Designing a minibinder against a DUF4440 domain-containing protein

A protein surface that sets oily side chains beside acidic ones poses a double problem: a binder must shield the former from water without stranding the charges of the latter. The DUF4440 domain-containing protein from Cytophagales presents such a site, a largely hydrophobic helical stretch bordered by glutamates and aspartates.

The target sequence is: MSTHEIHPFIPYIAAILFKCEEVDIKQVLKNQVECWNSGDLECYMEGYWRSDQLMFVGKKGVTYGWESTLSMYQKSYPSKEKMGFLEMDIKDIYPLSEDYWFVIGQWKLTRSGDTPQGYFSLLFRMIDGEWKVVVDHSS

The starting design, a 69-residue minibinder, is: NNKKVNALIESIIELIKMMIKYKYPAEEGLEILDMAKRFADRRNVESKYQPEFKKLEKELKAQLEAEKQ

Co-folded model of the target and the binder:
């Protein structure tokens, strides 16, 4: 039996396990877009770690905590008209470890009067069997 | 979802069974089993598969000892 056949199984298994995680992380972001586009900010916030240690880094500074981040979104987007239609374009996604992934993407809102857009960097962490955003840096 | 996670773990378990049957090196089987156990733990489904994991681990460790003979 050839010794090189033994090694192909391990990289193959690693690849399919990481692919499973990549698909699930993309699904978290897809669910957030759907929540946003239905006008439901609390649904959108389900993608974030429900903890006082959640970090949201925006143009105005750093917001700590799930509740404070929700409040910030409610103030910035007080109506479905201000929320607009959200699109996300994932530019890069890669594992840092089995429990941490990093995502870079571009967001765009289509709404009456303007089309604001920007970039995001997200640190995802596996928490209690689910991928959650633990750091969001959006500009 | 849980269905996809469970199906993947069960497929890996079947791969390990085939590796045991066809006498692939036990060390590789043990490494793959450990990967499956860590994945199941991360996804909060390890308890569902713990009896099978224990059975496979015992079998692979016995095979590993036989290979050293």
């Amino acid at each position: 039996m050839s010794t090189h056949e033994i090694h192909p199984f391990i990289p193959y298994i690693a690849a399919i396990l990481f692919k499973c995680e990549e698909v699930d992380i993309k699904q978290v972001l897809k669910n957030q877009v759907e929540c946003w586009n239905s006008g439901d900010l609390e649904c959108y916030m389900e993608g974030y770690w429900r903890s006082d240690q959640l970090m949201f880094v925006g143009k105005k500074g750093v917001t700590y905590g799930w509740e404070s981040t929700l409040s910030m979104y409610q103030k910035s987007y007080p109506s479905k008209e201000k929320m607009g239609f959200l699109e996300m374009d994932i530019k890069d996604i890669y594992p840092l470890s089995e429990d941490y992934w990093f995502v870079i993407g571009q967001w765009k809102l289509t709404r009456s009067g303007d089309t604001p857009q920007g970039y995001f960097s997200l640190l995802f962490r596996m928490i209690d069997g689910e991928w959650k955003v633990v750091v969001d840096h959006s500009s | 979802n849980n269905k996809k996670v469970n199906a993947l773990i069960e497929s890996i378990i079947e791969l390990i069974k085939m590796m045991i049957k066809y006498k692939y090196p036990a060390e590789e089987g043990l490494e793959i089993l450990d990967m499956a156990k860590r994945f199941a733990d991360r996804r909060n489904v390890e308890s569902k598969y713990q009896p099978e994991f224990k059975k496979l681990e015992k079998e692979l460790k016995a095979q590993l000892e036989a290979e050293k003979q």

The binder's first two helices cover target F9, I10, I13, A14, I16, L17 and C20, while its lysine and arginine side chains meet target E21, D24 and E98. Every structure and outcome here is computed, and none has been confirmed by experiment. Each trial is built on, and compared with, the working design, meaning the best one so far.

1. E28L/M35T alters the binder's second helix, where E28 touches target I10 and M35 lies across target I13, A14 and L17. The predicted loss is large, and the variant has no reliably modelled placement on the target. Threonine is probably too short to replace methionine over this hydrophobic patch, but the leucine also removes a charge, and either edit could be responsible.

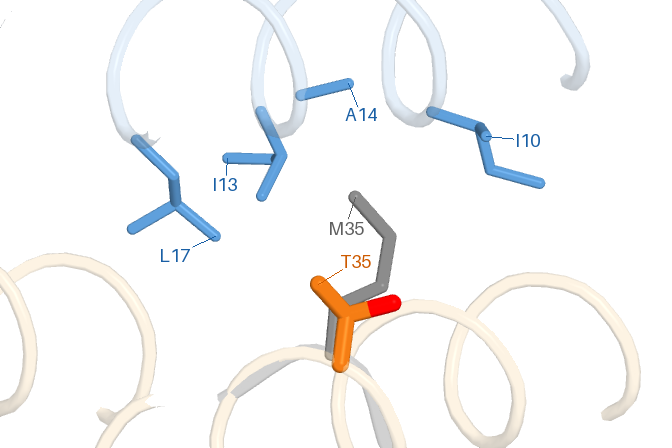
M35T, overlaid on the earlier pose, beside target I10, I13, A14 and L17, with the old side chain gray, the new one orange and target residues blue. Only one of the repeated predictions is pictured each time, with dashes for its possible hydrogen bonds; the text goes by what most predictions agree on, which may be fewer bonds.

2. K4R/K55E changes a first-helix lysine that touches target C20 and forms a salt bridge with target D24, along with a third-helix lysine that has no steady contact. Computed binding is essentially unchanged, and the working design stays. R4 preserves the salt bridge, rests against target V23 and hydrogen-bonds to the backbone of target C20, while E55 makes no steady contact. Arginine appears to do much the same job as lysine here.

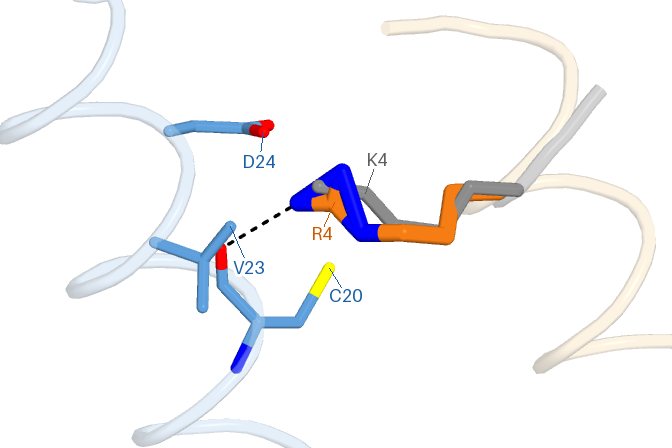
K4R with target C20, V23 and D24.

3. E28D shortens the binder glutamate beside target I10 by one methylene group while keeping its charge. The variant is a poorer predicted binder, and its position on the target becomes uncertain. Negative charge alone evidently does not suffice, which suggests that the reach of the side chain matters.

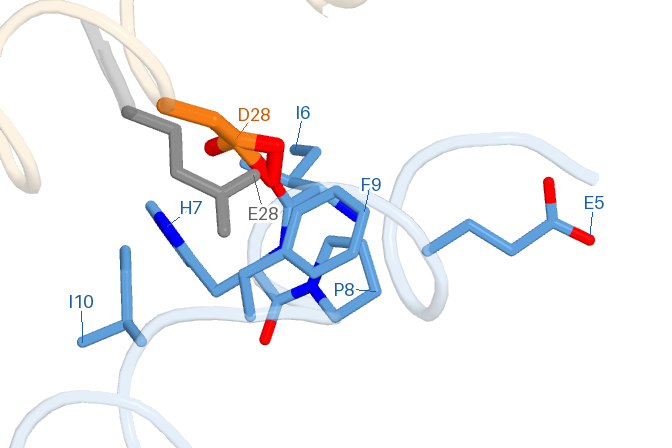
E28D with the target segment from E5 to I10.

4. M19I puts a branched side chain in place of the first-helix methionine that lies against target F9. The variant outperforms in silico and becomes the working design. I19 only grazes target F9, and binder I32 loses its contact with target I10, so the contacts do not explain the gain. The less flexible isoleucine may settle better among the binder's own helices.

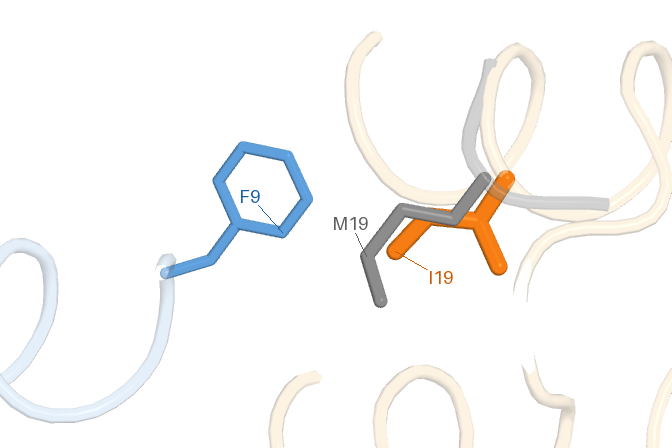
M19I with target F9.

5. E28F introduces an aromatic ring at a binder glutamate that, in the current model, touches target H7, F9 and I10 and hydrogen-bonds to the backbone of F9. The edit is predicted to be severely damaging, leaving no dependable bound arrangement. Target F9 lies at the start of a helix, where backbone NH groups typically lack partners. Glutamate plausibly caps this helix end, which phenylalanine cannot do.

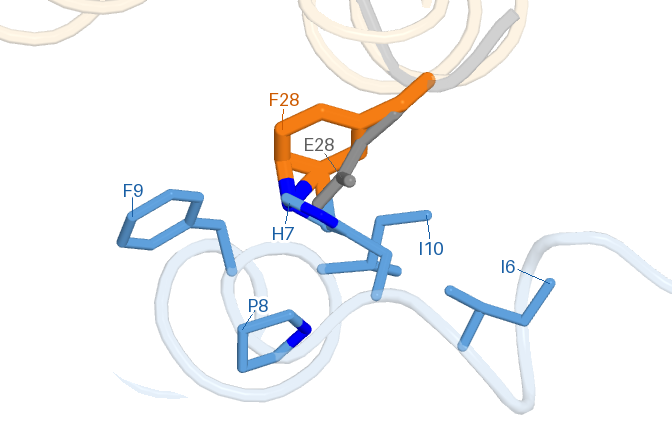
E28F with target I6, H7, P8, F9 and I10.

6. L8M/E27P/R38Q involves binder L8, which contacts target I16, L17 and C20; binder E27, which has no steady contact; and binder R38, which forms a salt bridge with target E98. Computed binding goes down sharply, and the complex cannot be modelled with confidence. Methionine reshapes a hydrophobic contact, proline may disturb the second helix, and glutamine gives up a charge pair. Their effects cannot be separated.

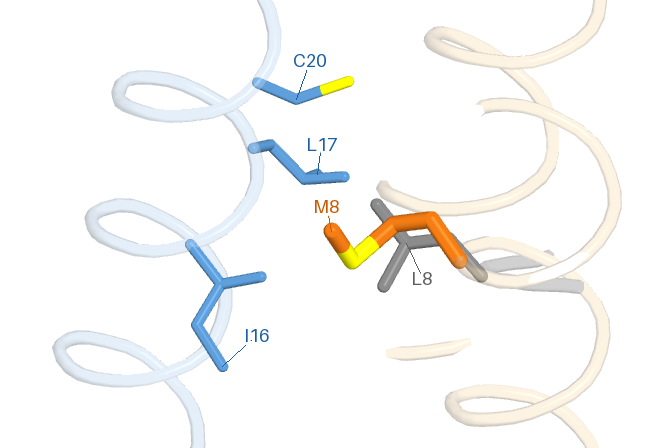
L8M with target I16, L17 and C20.

7. L8W enlarges the same first-helix leucine, set against target I16, L17 and C20, with no accompanying edit. The result is a far poorer predicted binder with no well-defined docking position. The indole ring is probably too bulky for a space that leucine fits, so hydrophobic character seems insufficient without the matching shape.

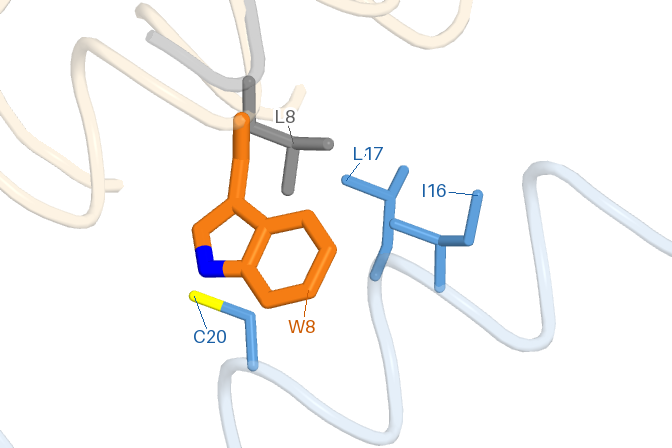
L8W with target I16, L17 and C20.

8. E28W returns to the binder glutamate that meets target H7, F9 and I10 and bonds to the backbone of F9. Computed binding falls steeply, and the binder's placement is unresolved. Tryptophan can donate a hydrogen bond, but an exposed backbone NH needs an acceptor, so the result is consistent with a capping role for glutamate.

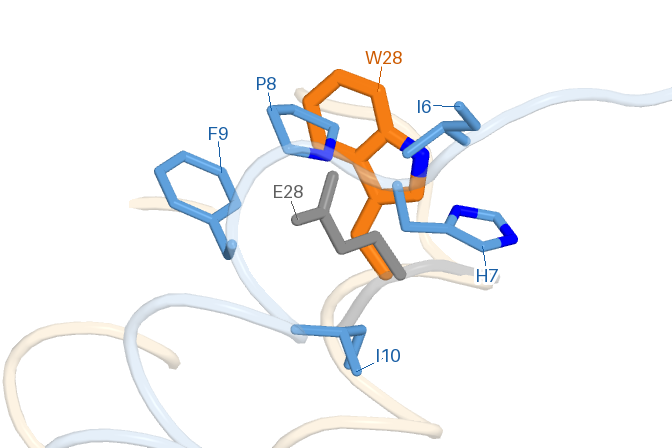
E28W with target I6, H7, P8, F9 and I10.

9. R42N/R43N replaces neighbouring arginines in the binder's second helix. R42 forms salt bridges with target E21 and E98, while R43 pairs with target E21 and D24 and leans on target M126. The variant underperforms heavily in silico, and no trustworthy complex emerges. Short, neutral asparagines presumably leave this acidic cluster without partners, although the share of each arginine is unknown.

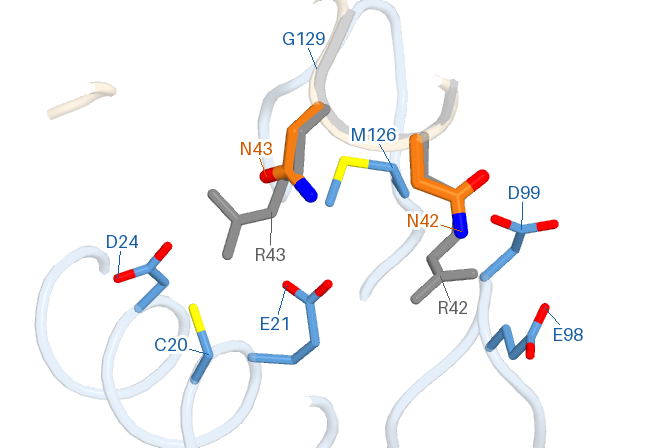
R42N/R43N, overlaid on the earlier pose, with target residues including E21, D24, E98 and M126.

10. N44L exchanges a polar residue for a hydrophobic one in the loop after the binder's second helix, where the asparagine touches target D128. The edit is predicted to be advantageous and is carried forward. L44 contacts both D128 and G129 of the target. Elsewhere, binder I32 gains contact with target I10 and I13, and binder R42 forms a salt bridge with target D99. Leucine may cover the target loop more fully and thereby help seat the adjoining helix.

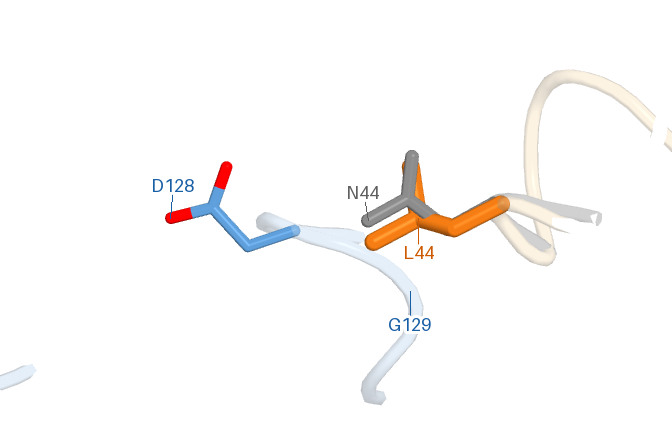
N44L with target D128 and G129.

11. K4R/K55E is applied again, now on a design carrying M19I/N44L. Binder K4 forms a salt bridge with target D24, and binder K55 has no steady contact. This time computed binding goes up, and both edits enter the working design. R4 keeps the salt bridge and adds contact with target V23, E55 remains without a partner, and binder R42 loses its pairing with target D99. The V23 contact also appeared in trial 2 without benefit, so it cannot be the whole explanation. The value of this pair seems to depend on the surrounding sequence.

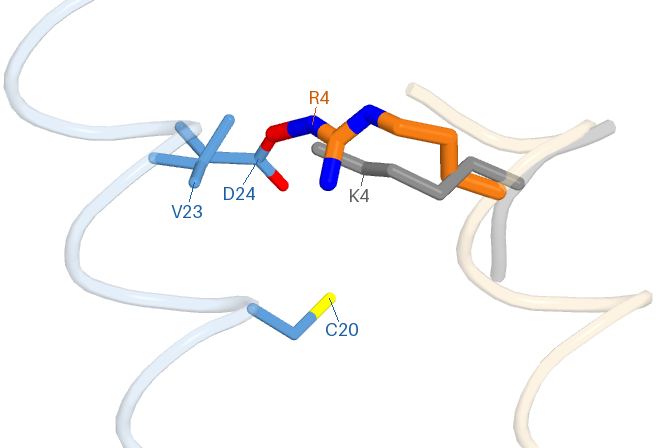
K4R with target C20, V23 and D24.

12. I32E places an acid in the binder's second helix, at an isoleucine that contacts target I10 and I13. A large predicted loss follows, with no credible bound orientation. The likely cause is the cost of taking a carboxylate out of water and pressing it against hydrocarbon that offers no compensating charge.

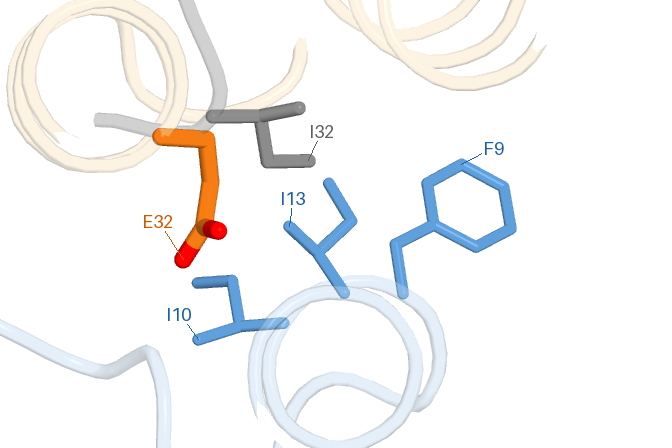
I32E with target F9, I10 and I13.

13. N1K/E28Y changes the binder's first residue, which brushes target D24, and the glutamate that now touches target H7, F9 and I10 and hydrogen-bonds to the backbone of F9 and I10. The variant underperforms in silico. K1 has no steady contact, and Y28 touches only target H7. Binder I12 also loses target I13, while binder I19 and Y24 lose target F9. Removing the proposed helix cap may loosen this end of the interface, though a contribution from N1K cannot be excluded.

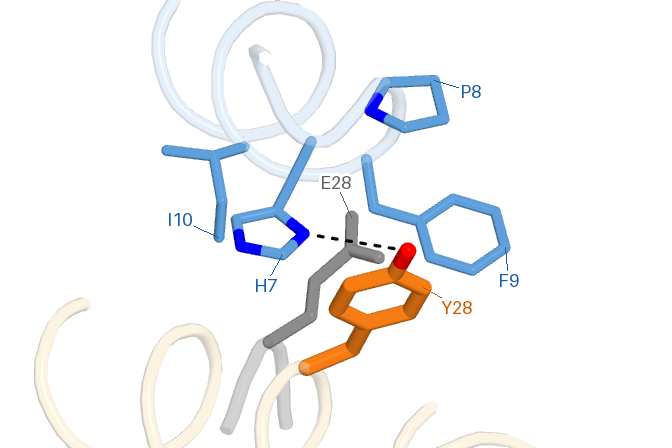
E28Y with target H7, P8, F9 and I10.

14. L15I/K23N/E52D combines an edit at binder L15, which lies against target F9 and I13, with edits at binder K23 and E52, neither of which has a steady contact. Computed binding drops markedly, and the binder cannot be placed with any certainty. Isoleucine branches closer to the backbone than leucine and may fit the patch poorly, but the other edits could instead disturb the binder's fold.

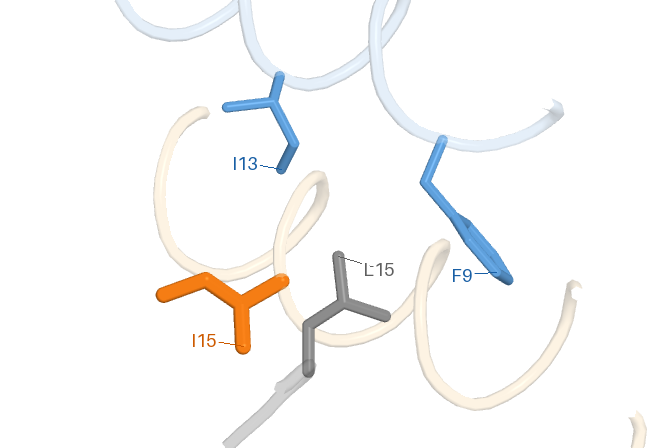
L15I, overlaid on the earlier pose, with target F9 and I13.

15. N1G/R38K/F39I edits binder N1, in marginal contact with target D24; binder R38, paired with target E98; and binder F39, whose ring covers target L17 and C20. The combination is predicted to be highly damaging and yields no reliable model of the complex. Lysine keeps the charge with less reach, and isoleucine keeps hydrophobicity without the broad ring. Either difference might matter, and no edit is isolated.

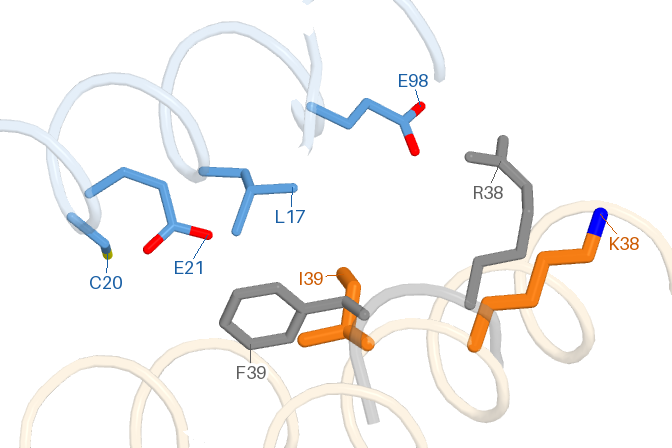
R38K/F39I with target L17, C20, E21 and E98.

16. I19V/F39Y trims binder I19, which touches target F9, and adds a hydroxyl to binder F39, which contacts target L17 and C20. The variant is a much poorer predicted binder. V19 has no steady contact, Y39 retains only target L17, and binder I32 loses target I10. Binder R42 trades its salt bridge with target E98 for pairings with target E21 and D99 and a hydrogen bond to the E98 backbone. Thinner hydrophobic coverage may account for the loss, with either edit or both contributing.

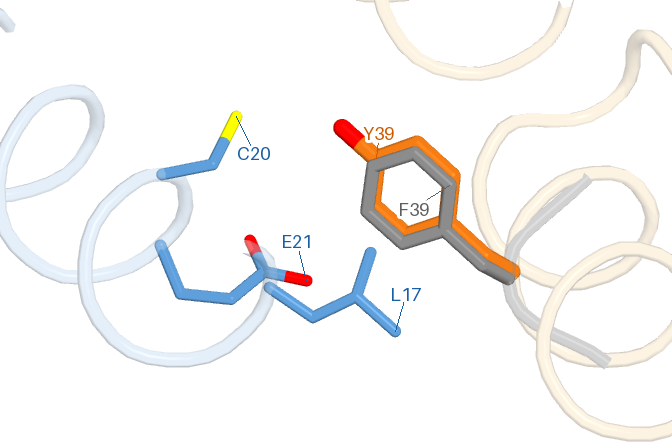
F39Y with target L17, C20 and E21.

17. R4K/E28A/R38P alters binder R4, which meets target V23 and D24; binder E28, which touches target H7 and bonds to the backbone of target F9 and I10; and binder R38, paired with target E98. The predicted loss is severe, and the bound geometry is left in doubt. Lysine at position 4 served in earlier working designs, so suspicion falls more on alanine, which cannot cap a helix, and on proline, which removes a salt bridge and probably distorts the second helix.

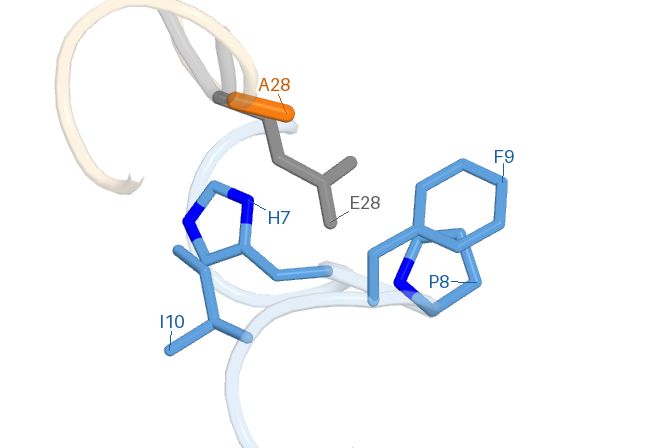
E28A, overlaid on the earlier pose, with target H7, P8, F9 and I10.

18. N6L/Y22E/E46Y changes two residues in the binder's first helix and one in its third, none in steady contact with the target. The result is a predicted gain, and all three edits are kept. The new side chains make no steady contact either, but binder M18 now reaches target F9, and binder R42 gains salt bridges with target E21 and D99. The effect is presumably indirect, perhaps through the stability or arrangement of the binder's helices, and cannot be assigned to one edit.

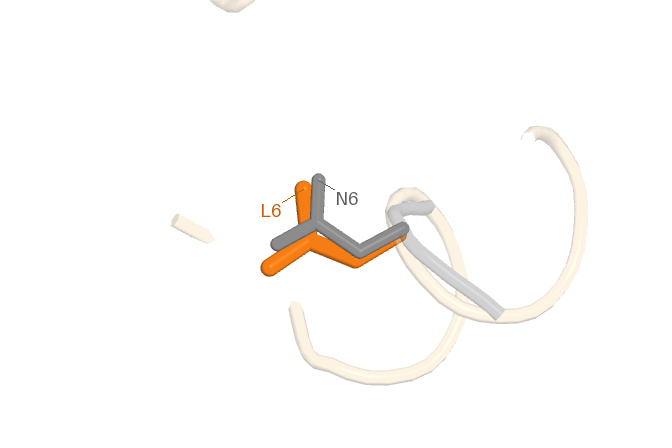
N6L, with no target residue close enough to be drawn.

The best design overall comes from trial 18 and carries K4R/N6L/M19I/Y22E/N44L/E46Y/K55E. It is a far better predicted binder than the starting design, and its interface is modelled with confidence.

Its sequence is: NNKRVLALIESIIELIKMIIKEKYPAEEGLEILDMAKRFADRRLVYSKYQPEFKELEKELKAQLEAEKQ

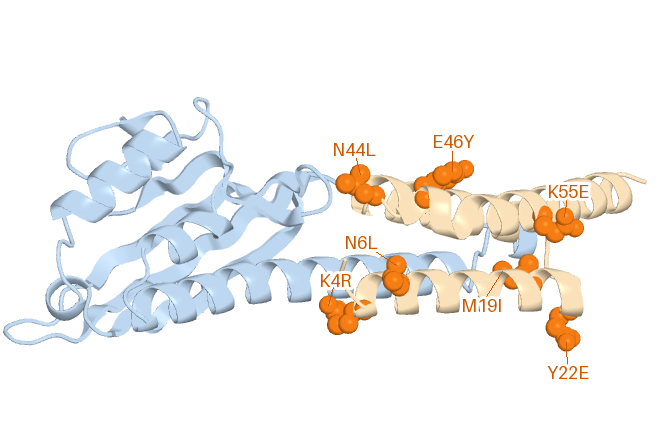
The final complex, with the target pale blue, the binder pale orange and the side chains that differ from the start as orange spheres.

For this target, the predictions favor closely fitted hydrophobic side chains along the exposed helix. Binder L8 and F39 cover the region of target L17 and C20, while binder I12, L15, I32 and M35 surround target I13, and binder M18, I19 and Y24 gather around target F9. Isoleucine is preferred to methionine at binder position 19, and leucine to asparagine at position 44, beside target D128 and G129. Tryptophan at position 8 and an acid at position 32 are to be avoided. Even conservative edits at positions 15, 35 and 39 warrant caution, although these were tested only alongside others.

At the polar margins, the predictions favor glutamate at binder position 28, where it can accept hydrogen bonds from the backbone of target F9 and I10; every variant replacing it underperforms, including the one with aspartate. They also favor long, positive side chains at binder positions 4, 38, 42 and 43, all arginine in the final design, facing target E21, D24, E98 and D99. Further improvement is best sought at the rim and away from the interface, with the hydrophobic centre and these polar anchors left intact.